The target is a DUF4334 domain-containing protein from Streptomyces clavuligerus, and the binder is an 88-residue minibinder.

Target sequence: MNPDTARNRFTELEGGDPVDHRRVEAFFDDCGPLDIDDIIGEWRGAPLRTGHKGVAQLDGLDWYGKVFRSRFDITPVACRDASGRLTDRHGYGGAGLWRVEFRGVVSLSLVYDRHPIVDHFRRVDEDTLIGVMDGGPDLLDEGKHFYFSLRRR

Starting binder: MKRKVIRIPHSDIYLLIFIQQYLRLREETGGEEPSDEEVEEKLKEFLKKTGIKFDENPEAMDPTIKEWFEIIKNIENDDFIIVPDPEE

Predicted complex (target, then binder):
Amino acid sequence: MNPDTARNRFTELEGGDPVDHRRVEAFFDDCGPLDIDDIIGEWRGAPLRTGHKGVAQLDGLDWYGKVFRSRFDITPVACRDASGRLTDRHGYGGAGLWRVEFRGVVSLSLVYDRHPIVDHFRRVDEDTLIGVMDGGPDLLDEGKHFYFSLRRR
Amino acid sequence: MKRKVIRIPHSDIYLLIFIQQYLRLREETGGEEPSDEEVEEKLKEFLKKTGIKFDENPEAMDPTIKEWFEIIKNIENDDFIIVPDPEE
């Protein structure tokens, strides 16, 4: 998929509240892979508003995004502290990155150190990723996965 | 470079957490290889804290753990692609 087309489609999906879960899922499946060099840095995160019950939980954390310093040095739930620094304020711990085939595409997946949660990533463009959270029945909402965006700072 | 493909049951993707705990333990010891006993104790502590369960079938556990040790020995060269089975 052309990067300009991907960006335009994703911007439309991000603007919906609610947005149809099936459209988000199809978009994710149309996106291509990324590699470790593509993901290093600081990324501002936001949920896609499909009506998934996890959206309210994420809003309650005042989640900023994710920080990838290296393959195994990651702050997946970064929030700003009182001084404005990005920290693991809620104690989610670190994470690791793995090359994982998910729904037919080999891309990067993030495995949380302290929780049975895996995030799978696809590339929207050079500065934008889409992620999906995968982690047992408790993380599904009537069969729907939780999707989110990451935008490079 | 050609990466090796490792196929696992979907539920075993959480075993990657074990490898991450091994890496954390090795950092704590200044880069020295921890003993099998230290690794096992760290994994049990992690599983107790998080509630994650390995497959309790002894036959599935034994071969899986041995295969994961081989991955651990080579993890730093980034030579693997993990291919979990589709969700059930």
């Amino acid at each position: 998929m052309n990067p300009d087309t991907a960006r335009n489609r994703f911007t439309e999906l991000e603007g919906g509240d609610p947005v149809d879960h099936r459209r988000v899922e199809a978009f994710f499946d149309d996106c291509g892979p990324l590699d470790i060099d593509d993901i290093i840095g600081e990324w501002r995160g936001a949920p896609l508003r499909t009506g998934h019950k996890g959206v309210a939980q994420l809003d309650g954390l005042d989640w900023y995004g994710k920080v990838f310093r290296s393959r195994f040095d990651i702050t997946p739930v970064a929030c700003r502290d009182a001084s404005g620094r990005l920290t693991d304020r809620h104690g989610y711990g670190g994470a690791g990155l793995w090359r994982v085939e998910f729904r037919g595409v080999v891309s990067l997946s993030l495995v949380y150190d302290r929780h049975p949660i895996v995030d799978h990533f696809r590339r929207v463009d050079e500065d934008t990723l889409i992620g999906v959270m995968d982690g047992g029945p408790d993380l599904l909402d009537e069969g729907k996965h939780f999707y989110f965006s990451l935008r490079r700072r | 470079m050609k990466r090796k493909v490792i196929r696992i049951p979907h539920s075993d993707i959480y075993l990657l957490i074990f490898i991450q705990q091994y890496l954390r333990l090795r950092e704590e010891t200044g880069g020295e290889e921890p003993s099998d006993e230290e690794v096992e104790e760290k994994l049990k502590e992690f599983l107790k804290k998080t509630g994650i369960k390995f497959d309790e079938n002894p036959e599935a556990m034994d071969p899986t753990i041995k295969e994961w040790f081989e991955i651990i020995k080579n993890i730093e060269n980034d030579d693997f692609i993990i291919v979990p089975d589709p969700e059930e």

The site spans strands bearing the target's Trp98, Arg99, Val100, Glu101, Val111 and Val118, and loops bearing its Arg71, Phe72, Asp113, Pro116 and Asp134 to Gly136. The binder meets it mainly with its first helix and second strand. Mutations are always in the binder, and the parent sequence is the best design so far. Every structure and outcome here is a computer prediction, not a lab measurement.

## Mutant 1: Q21E/I82L/E87H

Problem: Is Q21E/I82L/E87H harmful or helpful to the complex?

Solution: Neither; it is predicted to be roughly neutral, so the parent sequence stays. The pose shifts. Leu82 touches the target's Glu101 but loses Ile82's backbone hydrogen bonds to that strand, while the binder's Ile81 gains one, perhaps compensating. Neither Glu21 nor His87 makes lasting contact.

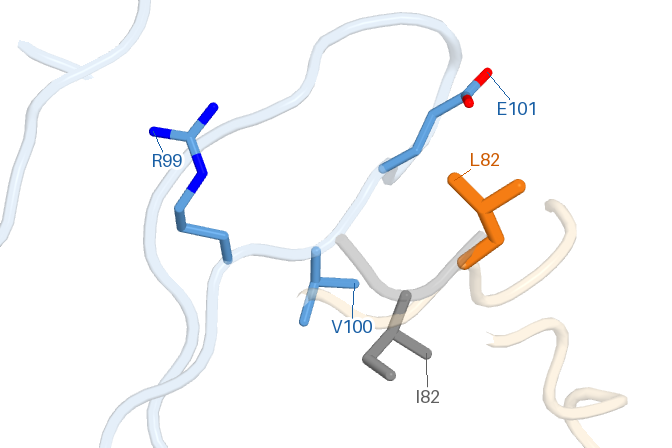
I82L beside the target's Arg99, Val100 and Glu101, with the old side chain gray, the new one orange and target residues blue. Here and below, any dashes link polar atoms that lie close in one sampled model; the text counts only contacts that most of the models share.

## Mutant 2: L23F/R24K

Problem: Is L23F/R24K a poorer binder than the parent sequence?

Solution: No, it is predicted to bind better, and both mutations carry forward. Leu23 touched the target's Phe72; the larger, aromatic Phe23 also reaches Trp98. Lys24 keeps the salt bridge to the target's Asp113 but loses arginine's hydrogen bonds to the backbone. The added aromatic packing may outweigh that loss.

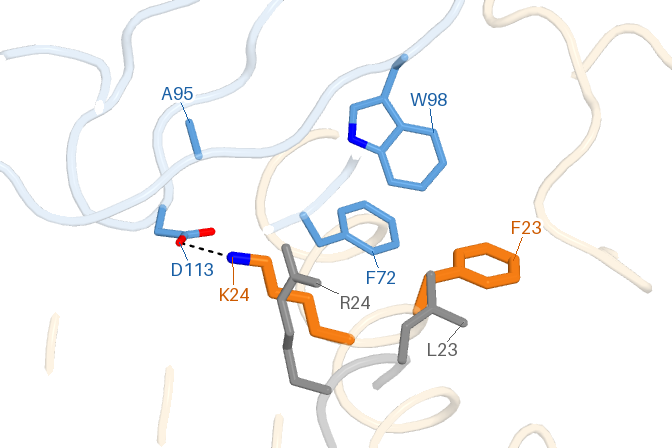
L23F/R24K near the target's Phe72, Ala95, Trp98 and Asp113, with the old binder overlaid on the new pose.

## Mutant 3: I13D/F23W/I81L

Problem: Does I13D/F23W/I81L hold onto the target as well as before?

Solution: No, its predicted hold is weaker. Ile13 lay against the target's Pro116 and Val118, whereas Asp13 keeps only Pro116, and a charge probably suits this greasy patch poorly. Trp23 keeps phenylalanine's partners, and Leu81 trades the target's Val106 for Trp98 and a backbone bond to Arg99. Any of the three could contribute.

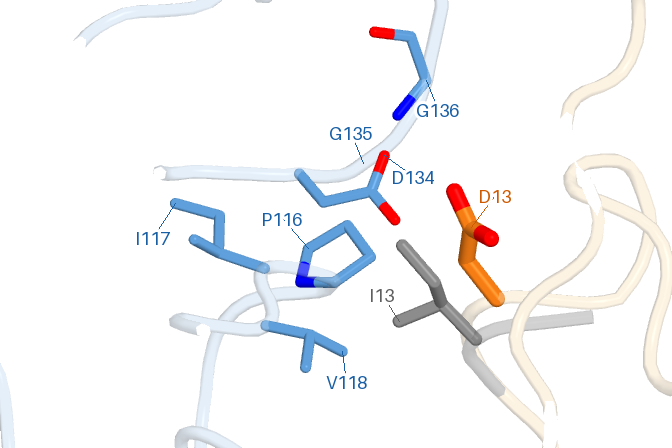
I13D near the target's Pro116, Val118 and Asp134.

## Mutant 4: L16M/Q20I/I82M

Problem: Does L16M/Q20I/I82M weaken or strengthen binding?

Solution: It greatly weakens predicted binding, leaving no reliable pose. Gln20 hydrogen-bonded to the target's Trp98, Asp113 and backbone, which an isoleucine side chain cannot do. That is a plausible cause, but the methionines also replace residues that touched the target's Val111, Trp98 and Val100.

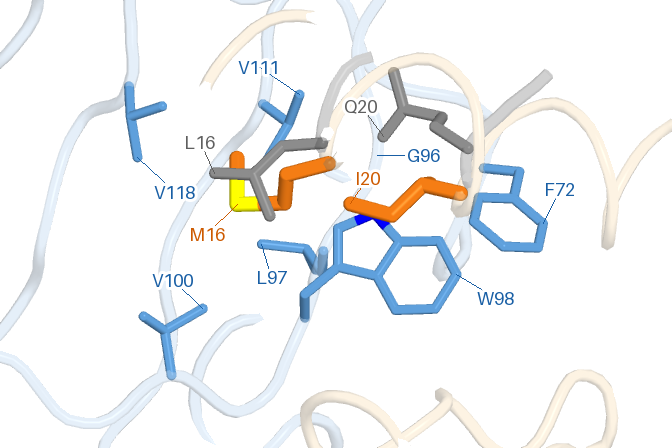
L16M/Q20I laid onto the earlier pose, near the target's Gly96, Trp98 and Val111.

## Mutant 5: R3Y/Q21R/K24N

Problem: Does R3Y/Q21R/K24N give the target a stronger partner?

Solution: No, a far weaker one is predicted, and its placement is uncertain. In the parent sequence, Gln21 hydrogen-bonds to the target's Asp113 and Lys24 forms a salt bridge with it, likely beyond a short, neutral asparagine. Removing Arg3's like-charge encounter with the target's Arg99 does not rescue the combination.

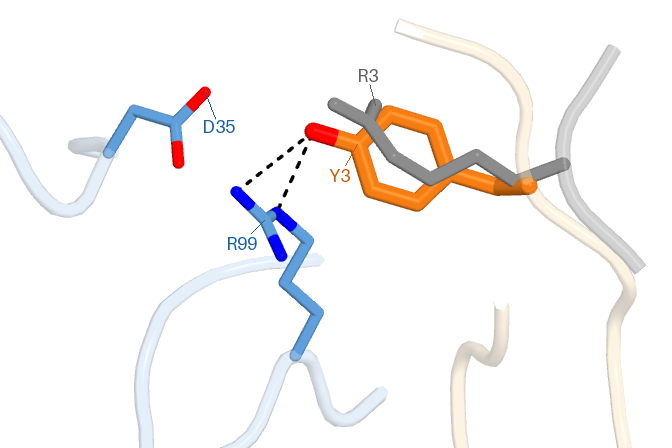
R3Y near the target's Asp35 and Arg99.

## Mutant 6: I17L/I19N/F80D

Problem: Would I17L/I19N/F80D be preferred for engaging the target?

Solution: No, the parent sequence is predicted to bind far better, and the mutant finds no dependable pose. Ile19 and Phe80 both rested against the target's Trp98, so making them polar probably strips that ring of hydrophobic cover. The effect of Leu17, replacing a residue beside the target's Asp113, cannot be separated.

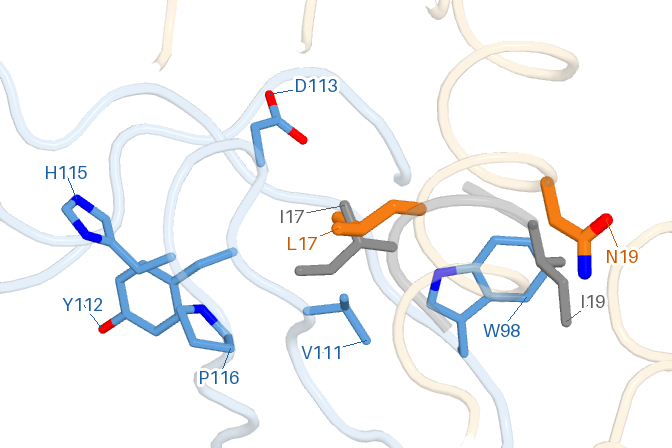
I17L/I19N near the target's Trp98, Val111 and Asp113.

## Mutant 7: I17S/I82R

Problem: Is I17S/I82R harmful or helpful to the complex?

Solution: Harmful, in the prediction. Ser17 gains hydrogen bonds to the backbone of the target's Tyr112 and His115, and Arg82 gains a salt bridge to its Glu101. But Ile82's strand pairing and its packing with the target's Trp98 and Val100 disappear, and the new polar contacts apparently cannot compensate.

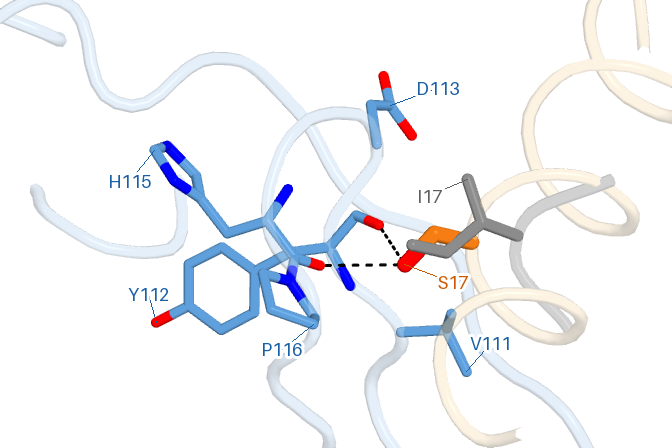
I17S near the target's Tyr112, Asp113 and His115.

## Mutant 8: R3L/K24Q/E27Q

Problem: Is R3L/K24Q/E27Q a poorer binder than the parent sequence?

Solution: Yes, it is predicted to be poorer. Neutral Gln24 loses the salt bridge and only grazes the target's Asp113, again suggesting that a positive charge belongs here. Leu3 and Gln27 also keep little of the old contact with the target's Arg99 and Phe72, respectively.

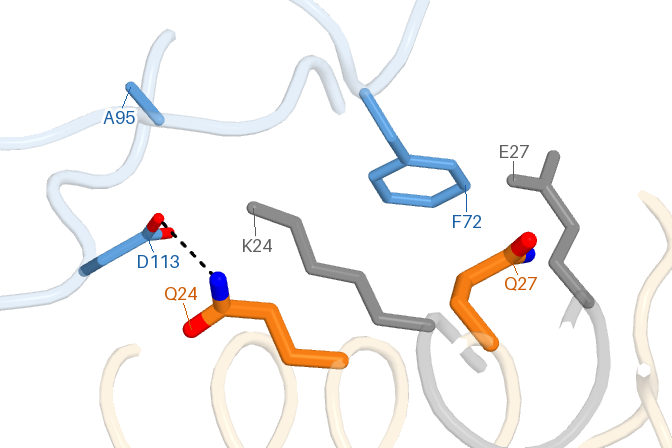
K24Q/E27Q near the target's Phe72, Ala95 and Asp113.

## Mutant 9: L16V/I17V/K24R

Problem: Does L16V/I17V/K24R hold onto the target as well as before?

Solution: Yes, and its predicted hold is better, making it the parent sequence. Arg24 keeps the salt bridge while its guanidinium restores hydrogen bonds to the backbone of the target's Phe72 and Ala95. Though smaller, Val16 adds contact with the target's Trp98, and Val17 with Val111. The credit cannot be divided among them.

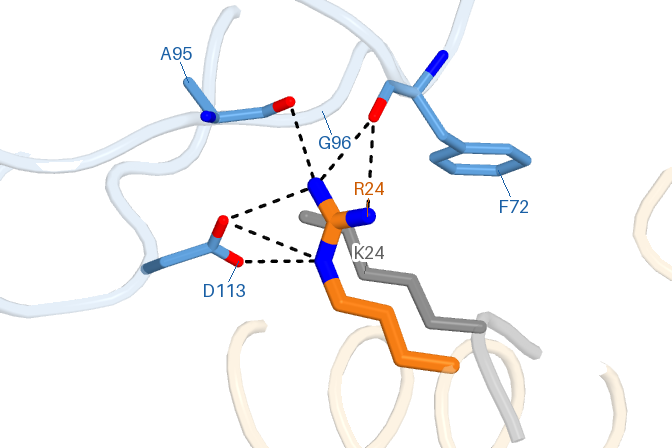
K24R near the target's Phe72, Ala95 and Asp113.

## Mutant 10: P84I

Problem: Does P84I weaken or strengthen binding?

Solution: It strengthens predicted binding and carries forward. Ile84, in the binder's second strand, keeps proline's contact with the target's Val100 and adds a backbone hydrogen bond to Glu101. Proline lacks a backbone NH, so replacing it probably lets the strands pair further.

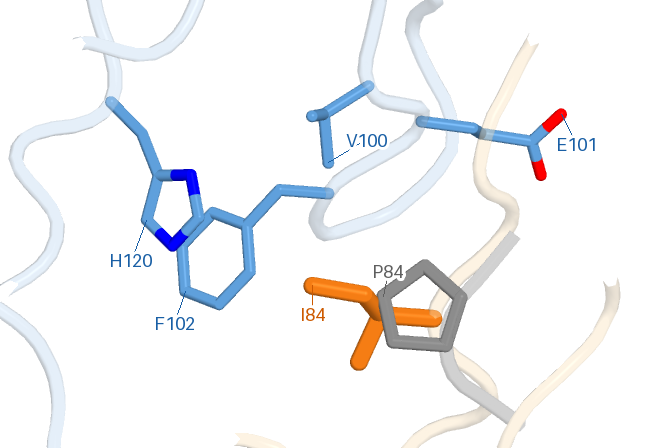
P84I near the target's Val100, Glu101 and Phe102.

## Mutant 11: Q20S/Q21V

Problem: Does Q20S/Q21V give the target a stronger partner?

Solution: No, a weaker one is predicted. Ser20 still hydrogen-bonds to the target's Trp98 but no longer to Asp113, and Val21 loses glutamine's bond to the Asp113 backbone. Long polar side chains seem better suited to reaching this target loop.

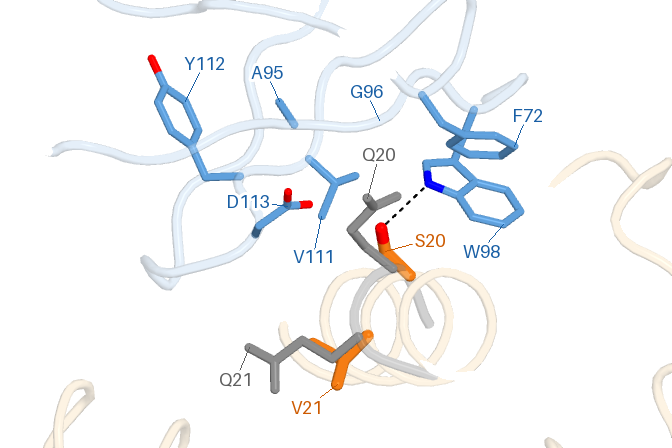
Q20S/Q21V near the target's Trp98, Val111 and Asp113.

## Mutant 12: V16T

Problem: Would V16T be preferred for engaging the target?

Solution: No, the parent sequence is predicted to bind far better. Val16 only brushes the target's Val111 and Val118, while Thr16 touches Trp98, and the binder's Val17 loses its packing. A hydroxyl may be unwelcome in these nonpolar surroundings, though the contacts hardly explain so large a drop.

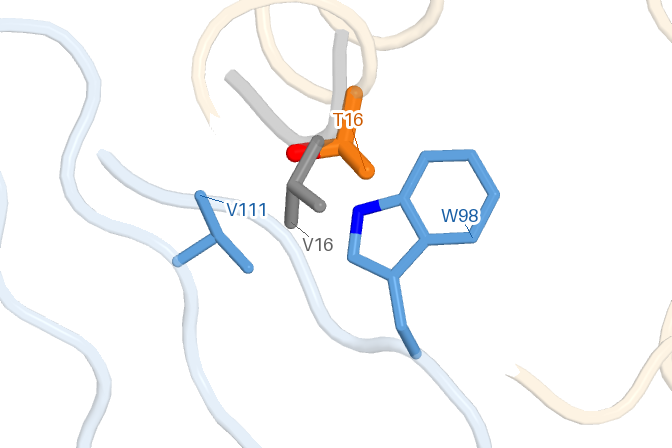
V16T near the target's Trp98 and Val111, with the old binder overlaid on the new pose.

## Mutant 13: F23M

Problem: Is F23M harmful or helpful to the complex?

Solution: Very harmful, in the prediction. Phe23 lay against the target's Trp98, whereas Met23 touches Phe72 instead. The binder's Asp78 also loses its contacts with the target's Arg71, including a salt bridge. A rigid ring may support this corner better than a flexible chain.

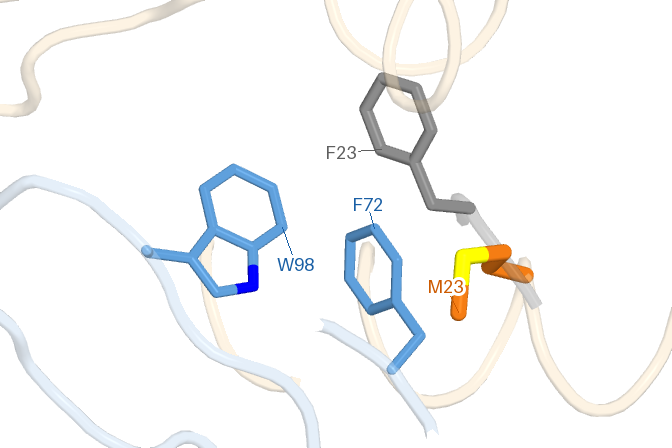
F23M near the target's Phe72 and Trp98.

## Mutant 14: V17A

Problem: Is V17A a poorer binder than the parent sequence?

Solution: Yes, it is predicted to be far poorer. Val17 reached the target's Val111 and Pro116; Ala17 meets only Asp113. The binder's Ile13 and Tyr14 also lose touch with the target's Gly135, suggesting that alanine is too small to keep the helix seated.

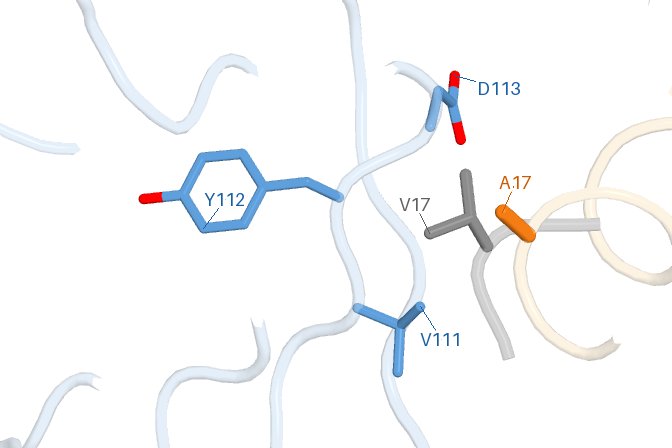
V17A near the target's Val111, Tyr112 and Asp113, with the old binder overlaid on the new pose.

## Mutant 15: Y14F/R24Y/D79N

Problem: Does Y14F/R24Y/D79N hold onto the target as well as before?

Solution: No, its predicted hold is much weaker. Phe14 keeps tyrosine's packing but loses its hydrogen bond to the target's Gly136. Tyr24 hydrogen-bonds to the target's Asp113 but gives up the salt bridge and backbone contacts, and Asn79 drops the salt bridge to the target's Arg99. These polar losses probably add up.

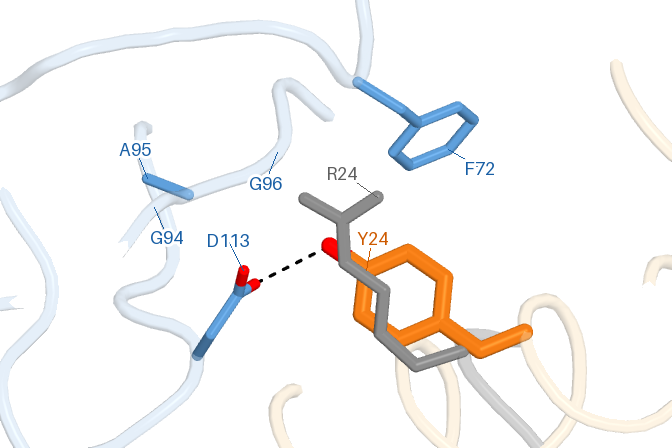
R24Y near the target's Phe72, Ala95 and Asp113.

## Mutant 16: H10K

Problem: Does H10K weaken or strengthen binding?

Solution: It greatly weakens predicted binding. His10, in a binder loop, rested against the target's Asp134 and hydrogen-bonded to it. Lys10 forms a salt bridge instead, but the pose shifts and the binder's Ile13 and Tyr14 lose contacts around the target's Gly135 and Pro116. Histidine's shape may matter more than added charge.

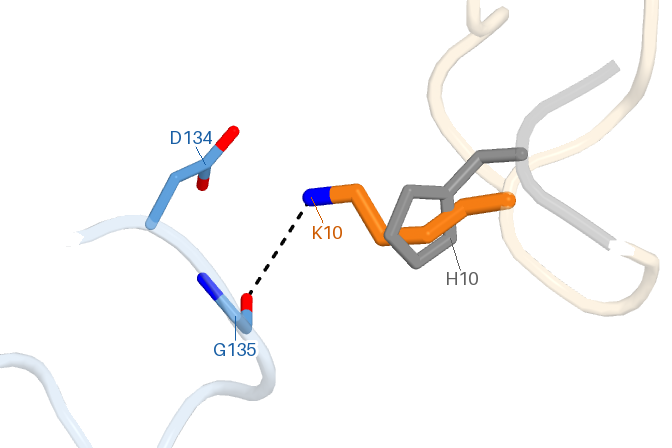
H10K near the target's Asp134 and Gly135, with the old binder overlaid on the new pose.

## What this target wants

The best design is mutant 10, carrying L16V/I17V/L23F/P84I, with Arg24 restored. It is predicted to bind far better than the start, with a confidently modelled interface.

Final binder: MKRKVIRIPHSDIYLVVFIQQYFRLREETGGEEPSDEEVEEKLKEFLKKTGIKFDENPEAMDPTIKEWFEIIKNIENDDFIIVIDPEE

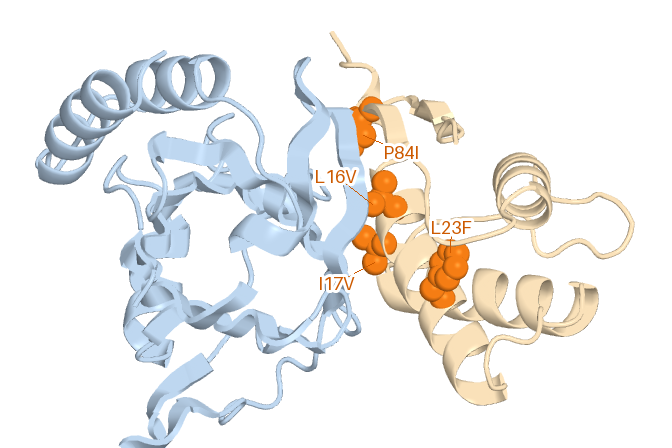
The final complex, with the target pale blue, the binder pale orange and side chains that differ from the start as orange spheres.

The predictions favor a hydrophobic face on the binder's first helix: valines at 16 and 17 near the target's Val111, and Phe23 against its Trp98, which the binder's Ile19 and Phe80 also cover. Around the target's Asp113, they favor positively charged Arg24 and the hydrogen-bonding Gln20 and Gln21, though that evidence comes from combined mutations. The binder's His10, Ile13 and Tyr14 hold the target's Asp134 to Gly136 loop. Along the second strand, the predictions favor isoleucines at 82 and 84, pairing with the backbone of the target's Arg99 and Glu101.

They disfavor proline at 84, threonine at 16, alanine at 17, methionine at 23 and lysine at 10. Mutants that neutralize position 24, or gain a salt bridge while losing packing or strand pairing, are also predicted to bind less well.